The target is dUTP diphosphatase from an unclassified *Desulfotomaculum*, an enzyme that breaks down dUTP and so helps keep uracil out of DNA. The sequence used may be a single domain of it.

Target sequence: MSCNSVKINAIPLQHIVALPKYAHEDGGDAAADAFAAVIEPVDILPGETCIIPLGFKIQVPDGFMLAILARSGLAAEGIQVPNSPGVVDGNYRGEVCALLYNSLRDKVFTVSRGDRICQVALIPVFNIKWNVVNELPETSRGAGGFGSTGTDIK

The site combines β-strands and loops. Its strand residues include V42, D43, E48 to P53 and C97 to L99, and its loops supply H15, A37 to E40, N83, Y92, G94 and E95. It therefore offers greasy patches, around I51, C97 and L99, beside acidic residues such as E40, E48 and E95.

The binder is a 66-residue miniprotein, which served as the first reference.

Starting binder sequence: MSRRFEHDGIEYEVRLLNERMSRASLSYVLPDGTRKEKTMAASAPFASADEALDYYAELAQPFLGQ

This is the structural model for those sequences.
């Protein structure tokens, strides 16, 4: 798989651990692991939602968003990104953060400095300009077009 | 120590939760009367409570109204 890279301006803050990192050198990863930029461990109690800093600011280019995504291992353990995907767009210049929710009933989840608590991906996006119509063009699959054979029968 | 601010007709409160100022709460009441609270974590130490409250108020911005 070939991937194009997009250069993005980022400002590491004093408390940063590292900018997000792709797990594999082969360039096949769609998302990079992001690291909790807390100084000391943070307990997220059952039913609690906590905002965790990632330690950097970013200039997302026009036509893109930075998606903040759950990691499958944490999701399987009941730790969710409740606004998944989190959306960082070109208007935001604050610190990038993860919103984490502990869905467990009786188990505390502890975030330590440098934990891989989420993933980030750069995703192209397009604004919608609505063109309201009274009807849509028919297709072979529309309300009754499925199964038409007239064009390929010889 | 705490700080109140308004956004889109909702009053928010950011409150420091420990002496180290490493945790804060963001609390508010939605227009339908629902009370919400989130916690925030940060790099401590801060030089003052005002500096910490500035940081947490900024950190909260993307999550207001949720």

In the starting model, the binder's strand 4 (K38 to A41) paired with the target's strand at T49 and I51, its helix (Y55 to F63) covered I51, C97 and L99, and its R20 and R23 faced E40 and E48. Both the structures and the effects on binding described here were computed by a prediction model; none was measured in a laboratory.

## Design 1: A41→V

The mutation A41→V, in strand 4 of the binder, was predicted to be harmless, ranking about level with the reference, which stayed unchanged. A41 had packed on the target's V42 and shared backbone hydrogen bonds with I51. V41 kept the V42 contact and added I52 and P53, but the backbone pairing with I51 was no longer seen. The added greasy contact may have offset that loss.

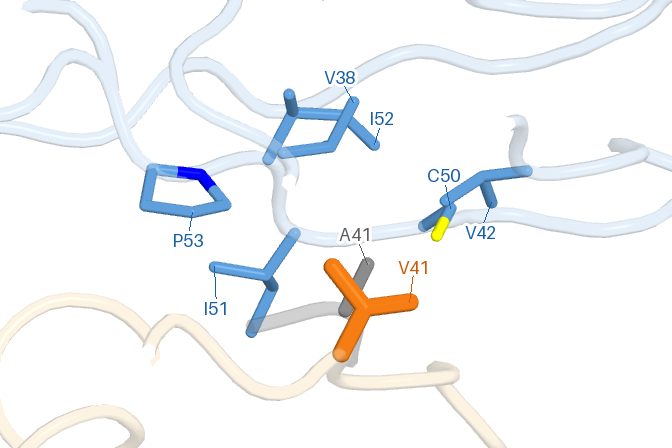
Close-up of A41→V, with the old side chain in gray, the new one in orange and target residues including V42, I52 and P53 in blue. These views use one predicted model apiece and draw its polar contacts as dashes; the text follows the consensus of the predictions, so the two can differ.

## Design 2: F63→Y

F63→Y, near the end of the binder's helix, ranked far better than the reference and replaced it, so later designs carried Y63. F63 had packed on the target's I51, C97 and L99; Y63 kept I51 and L99. Tyrosine is still aromatic but adds a polar hydroxyl, for which the model showed no hydrogen bond. Elsewhere, the binder's A42 gained backbone hydrogen bonds with the target's I39. These contacts do not fully explain so large a gain.

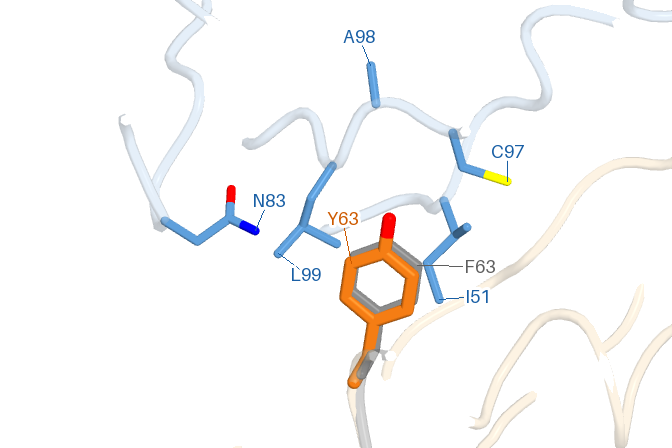
Close-up of F63→Y beside the target's I51, C97 and L99.

## Design 3: P62→L

P62→L, one position earlier in the helix, was predicted to weaken binding severely, and the reference was kept. P62 had packed on the target's Y92. With L62 the model could not place the binder reliably, so there were no new contacts to read. Leucine is also greasy, so loss of hydrophobic character is not an obvious cause, and the result remains unexplained.

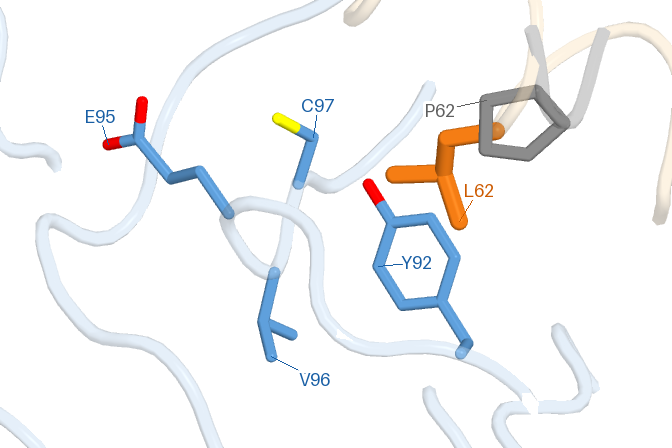
Close-up of P62→L near the target's Y92 and E95.

## Design 4: E58→D

Swapping one acid for another in the helix, E58→D ranked far worse, and the reference stood. E58 had made only marginal contact with the target's G94, and D58 made no lasting one. Aspartate has the same charge on a shorter side chain, so it probably fell short. Such a slight contact hardly accounts for the size of the drop, though the binder's S43 also lost its hydrogen bond to the target's E95.

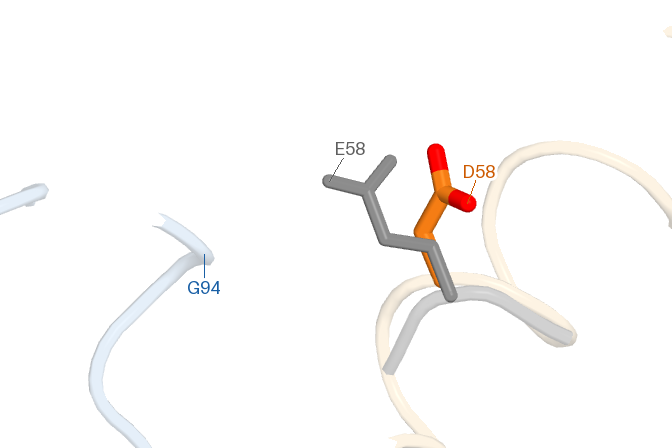
Close-up of E58→D beside the target's G94.

## Design 5: M40→L

M40→L, in strand 4, was strongly inferior by the score and was not adopted. Both M40 and L40 packed on the target's I51, so the contact at this position does not explain the result. Changes appeared nearby instead: the binder's R23 no longer packed on V42, and A42 lost its backbone hydrogen bonds with I39. Whether these caused the drop is uncertain.

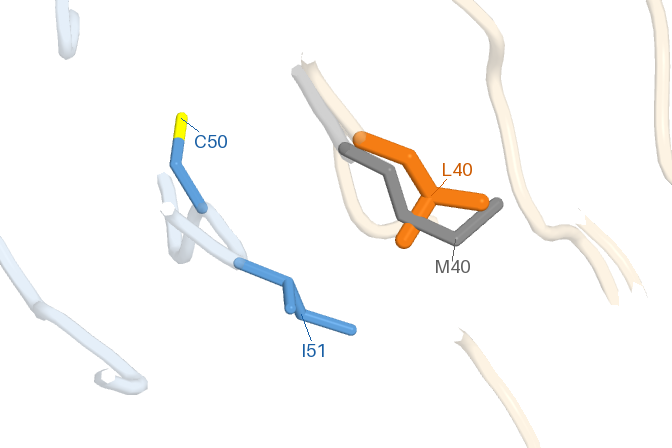
Close-up of M40→L beside the target's C50 and I51.

## Design 6: K38→Y

K38→Y, at the start of strand 4's contact with the target, was predicted to destabilize the complex markedly, leaving the reference as it was. K38 had packed on the target's T49 and L99, whereas Y38 reached only T49. The swap traded a long, positively charged chain for a bulky aromatic ring, which probably suited this spot less well.

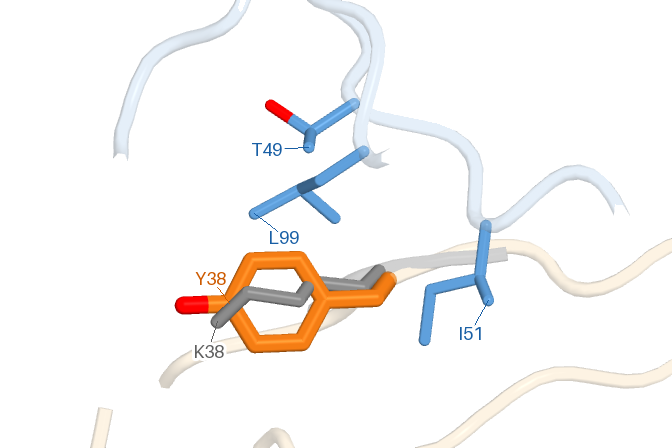
Close-up of K38→Y beside the target's T49, I51 and L99.

## Design 7: S22→M

S22→M, in a binder loop, was predicted to be very harmful, so S22 was retained. S22 had packed on the target's I39 and E40 and formed a hydrogen bond to E40. M22 held on to I39 alone. Methionine's side chain is greasy and cannot replace serine's hydrogen bond to an acid, which is a likely part of the loss. The binder's S43 also lost its hydrogen bond to E95.

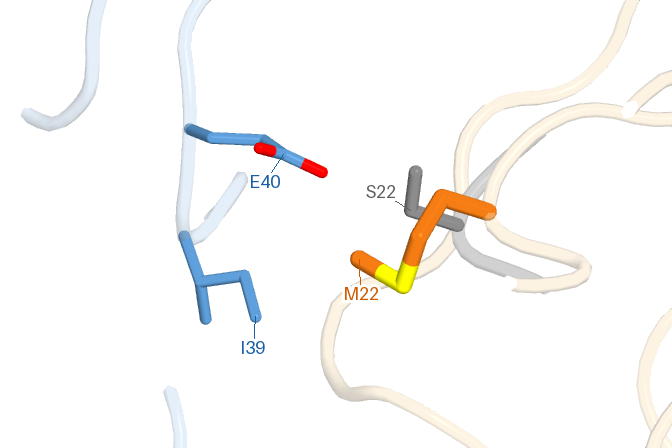
Close-up of S22→M beside the target's I39 and E40.

## Design 8: S43→N

S43→N, in the loop after strand 4, ranked far below the reference, which did not change. S43 had packed on the target's A37 and P53 and hydrogen-bonded to E95. N43 kept the E95 bond and the P53 contact and added hydrogen bonds to H15, one of them from its backbone. More hydrogen bonds did not mean a better rank. The larger side chain may have disturbed its surroundings, since A42 lost its backbone pairing with I39.

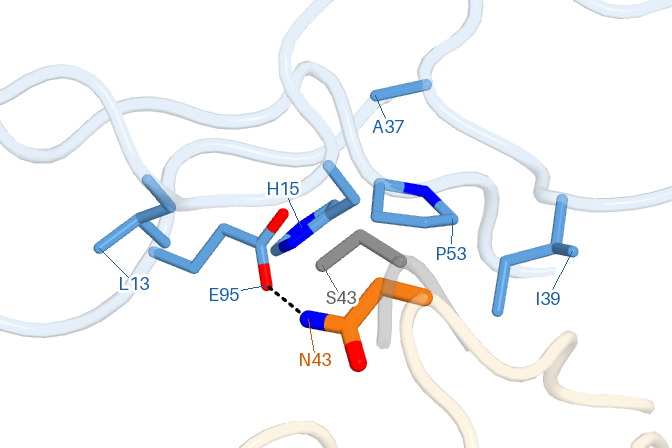
Close-up of S43→N among the target's H15, A37, P53 and E95.

## Design 9: Y63→E

Y63→E returned to the helix position changed in Design 2. It was predicted to weaken binding greatly, and Y63 stayed. The tyrosine had packed on the target's I51 and L99; with E63 the binder had no dependable placement. A negative charge set against greasy residues is a plausible cause.

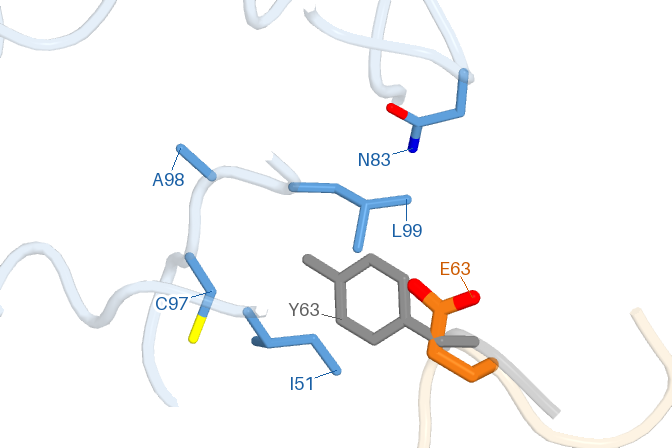
Close-up of Y63→E beside the target's I51, C97 and L99.

## Design 10: K38→E

K38→E reversed the charge at position 38. It ranked far worse, and the reference held. K38 had lain against the target's T49 and L99, but the model settled on no trustworthy pose for E38. Like K38→Y, this mutation removed the positive charge, which may therefore matter here.

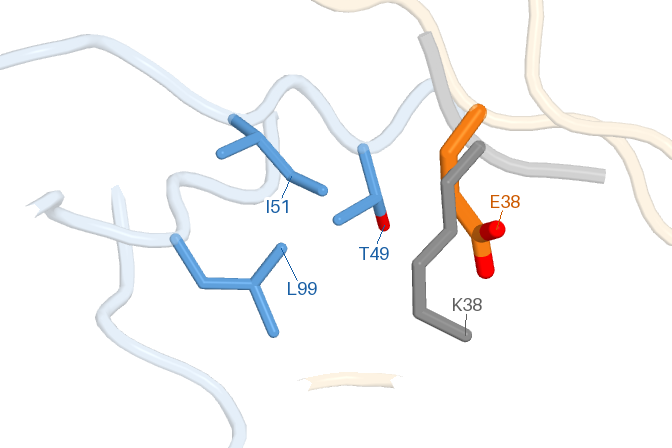
Close-up of K38→E beside the target's T49, I51 and L99.

## Design 11: M40→R

M40→R was predicted to destabilize the complex strongly, and M40 remained in the reference. M40 had packed on the target's I51. R40 left the binder without a reliable position, probably because a charged side chain is a poor partner for a greasy isoleucine.

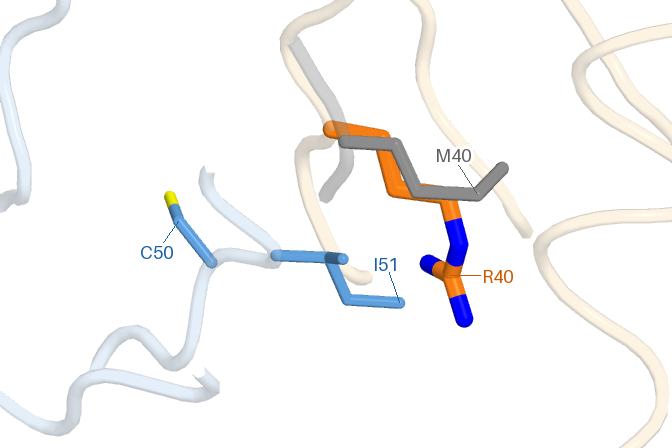
Close-up of M40→R beside the target's C50 and I51.

## Design 12: R20→G

R20→G, in a binder loop, was far inferior by the score, so the reference kept R20. The arginine had packed on the target's E40 and formed a salt bridge with it. Glycine has no side chain, and G20 made no stable contact with the target. Losing this pairing of opposite charges is the likeliest reason.

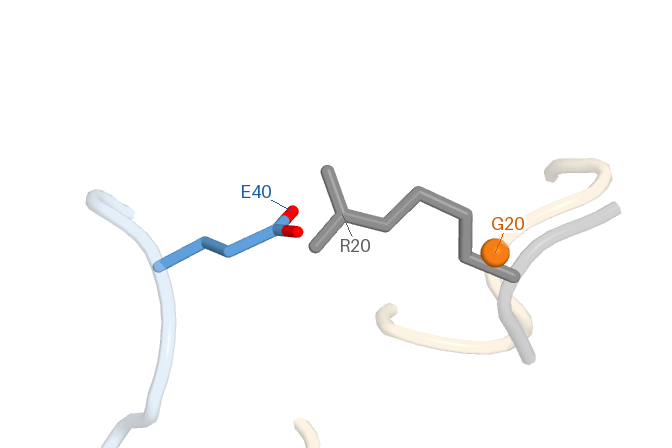
Close-up of R20→G beside the target's E40.

## Design 13: Y55→L

Y55→L, in the helix, was predicted to be highly detrimental and was not carried forward. Y55 had hydrogen-bonded to the target's E95; L55 cannot form such a bond through its side chain and made no steady contact. That lost bond probably contributed, alongside the loss of A42's backbone pairing with I39.

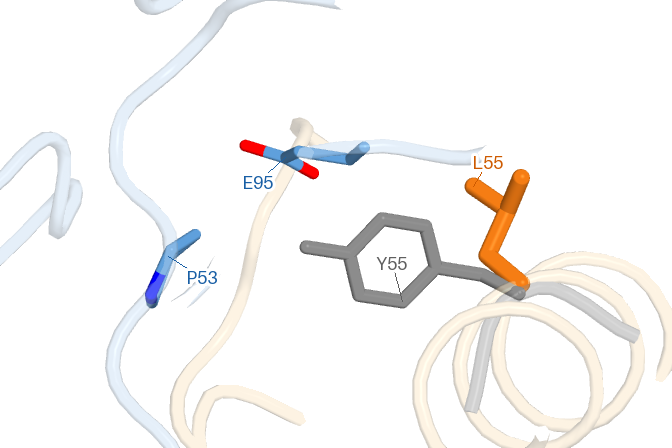
Close-up of Y55→L beside the target's P53 and E95.

## Design 14: A41→W

A41→W placed a very large side chain where Design 1 had tried valine. It ranked far worse, and A41 was kept. Alanine had packed on the target's V42 and paired through its backbone with I51. W41 gave no credible pose, perhaps because its bulk did not fit.

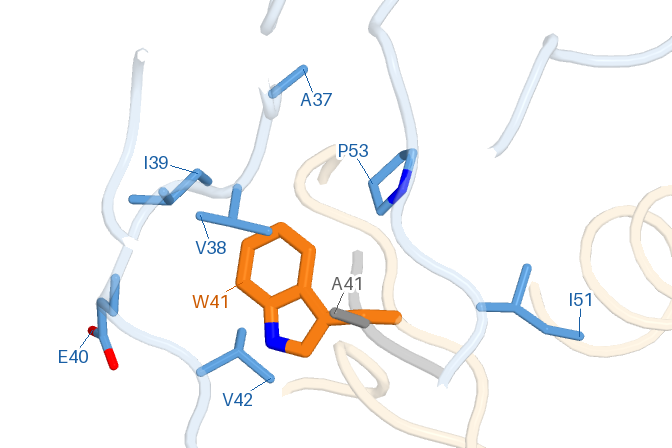
Close-up of A41→W among the target's V38, V42, I51 and P53.

## Design 15: T39→S

T39→S, in strand 4, ranked better than the reference and became the new one, carrying S39 together with Y63. Both T39 and S39 hydrogen-bonded to the target's E48 and paired through the backbone with T49 and I51. Serine lacks threonine's methyl group, and the packing on E48 disappeared. The polar contacts were kept, but nothing in the model shows where the improvement came from.

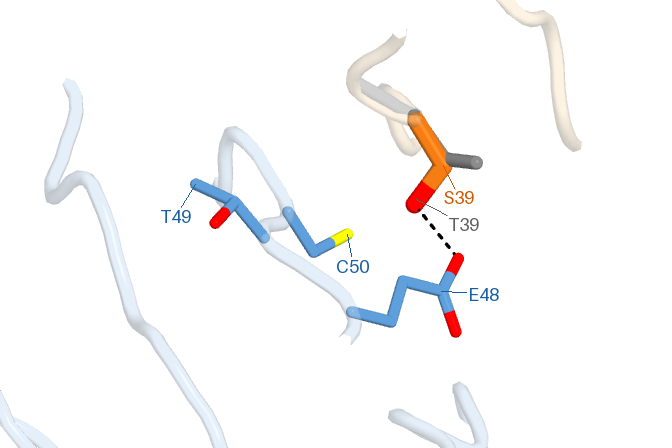
Close-up of T39→S beside the target's E48, T49 and C50.

## Design 16: S22→T

S22→T was predicted to make no real difference, and the reference kept S22. Both side chains hydrogen-bonded to the target's E40 and packed on it, while T22 also touched I39. Threonine retains serine's hydroxyl, which may be why it was tolerated.

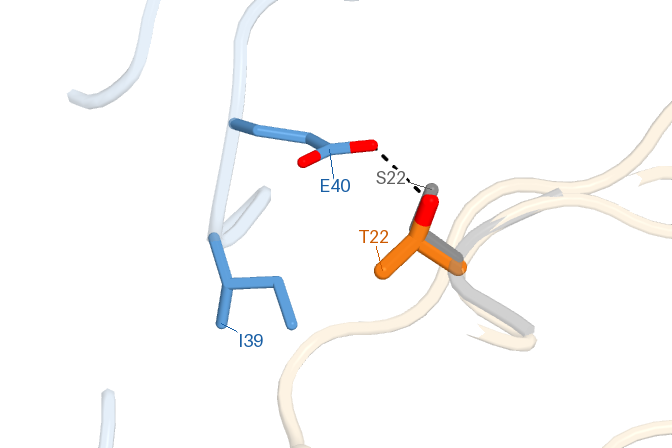
Close-up of S22→T beside the target's I39 and E40.

## The final design

The best design overall was the reference from Design 15, which differs from the start by F63→Y and T39→S. It ranked far better than the starting binder, and its interface was predicted with confidence.

Final binder sequence: MSRRFEHDGIEYEVRLLNERMSRASLSYVLPDGTRKEKSMAASAPFASADEALDYYAELAQPYLGQ

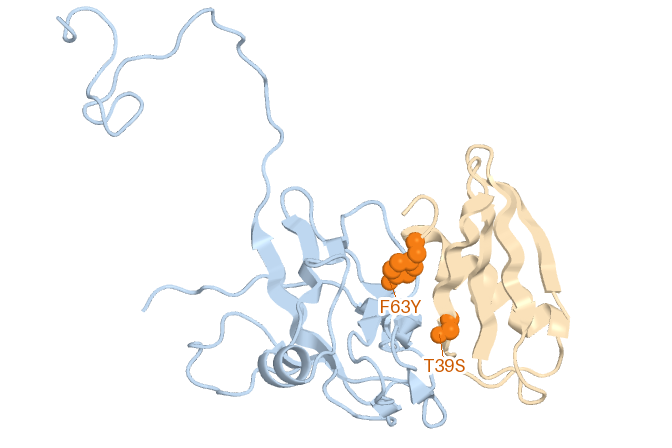
The whole final complex, with the target in pale blue, the binder in pale orange and the side chains that differ from the start as orange spheres.

## What this target wants from a binder

The predictions favor a binder that matches the target's acids with positive or hydrogen-bonding side chains and its greasy patch with uncharged ones. Against E40, they favor arginine at position 20 and a small hydroxyl residue, serine or threonine, at 22. Near E95, they favor tyrosine at 55 and serine at 43.

In strand 4, lysine suited position 38 better than tyrosine or glutamate, and serine ranked above threonine at 39. Methionine was preferred at 40 over both leucine and arginine, and position 41 accepted alanine or valine but not tryptophan. In the helix, position 63 called for an aromatic residue, with tyrosine well ahead of phenylalanine, while E58 and P62 were best left alone.

The changes to avoid are charges facing I51, greasy replacements for residues that hydrogen-bond to the acids, and great bulk at position 41. The preferences at 39, 40, 58 and 62 rest on rankings that the contacts do not fully explain, so they deserve the most caution.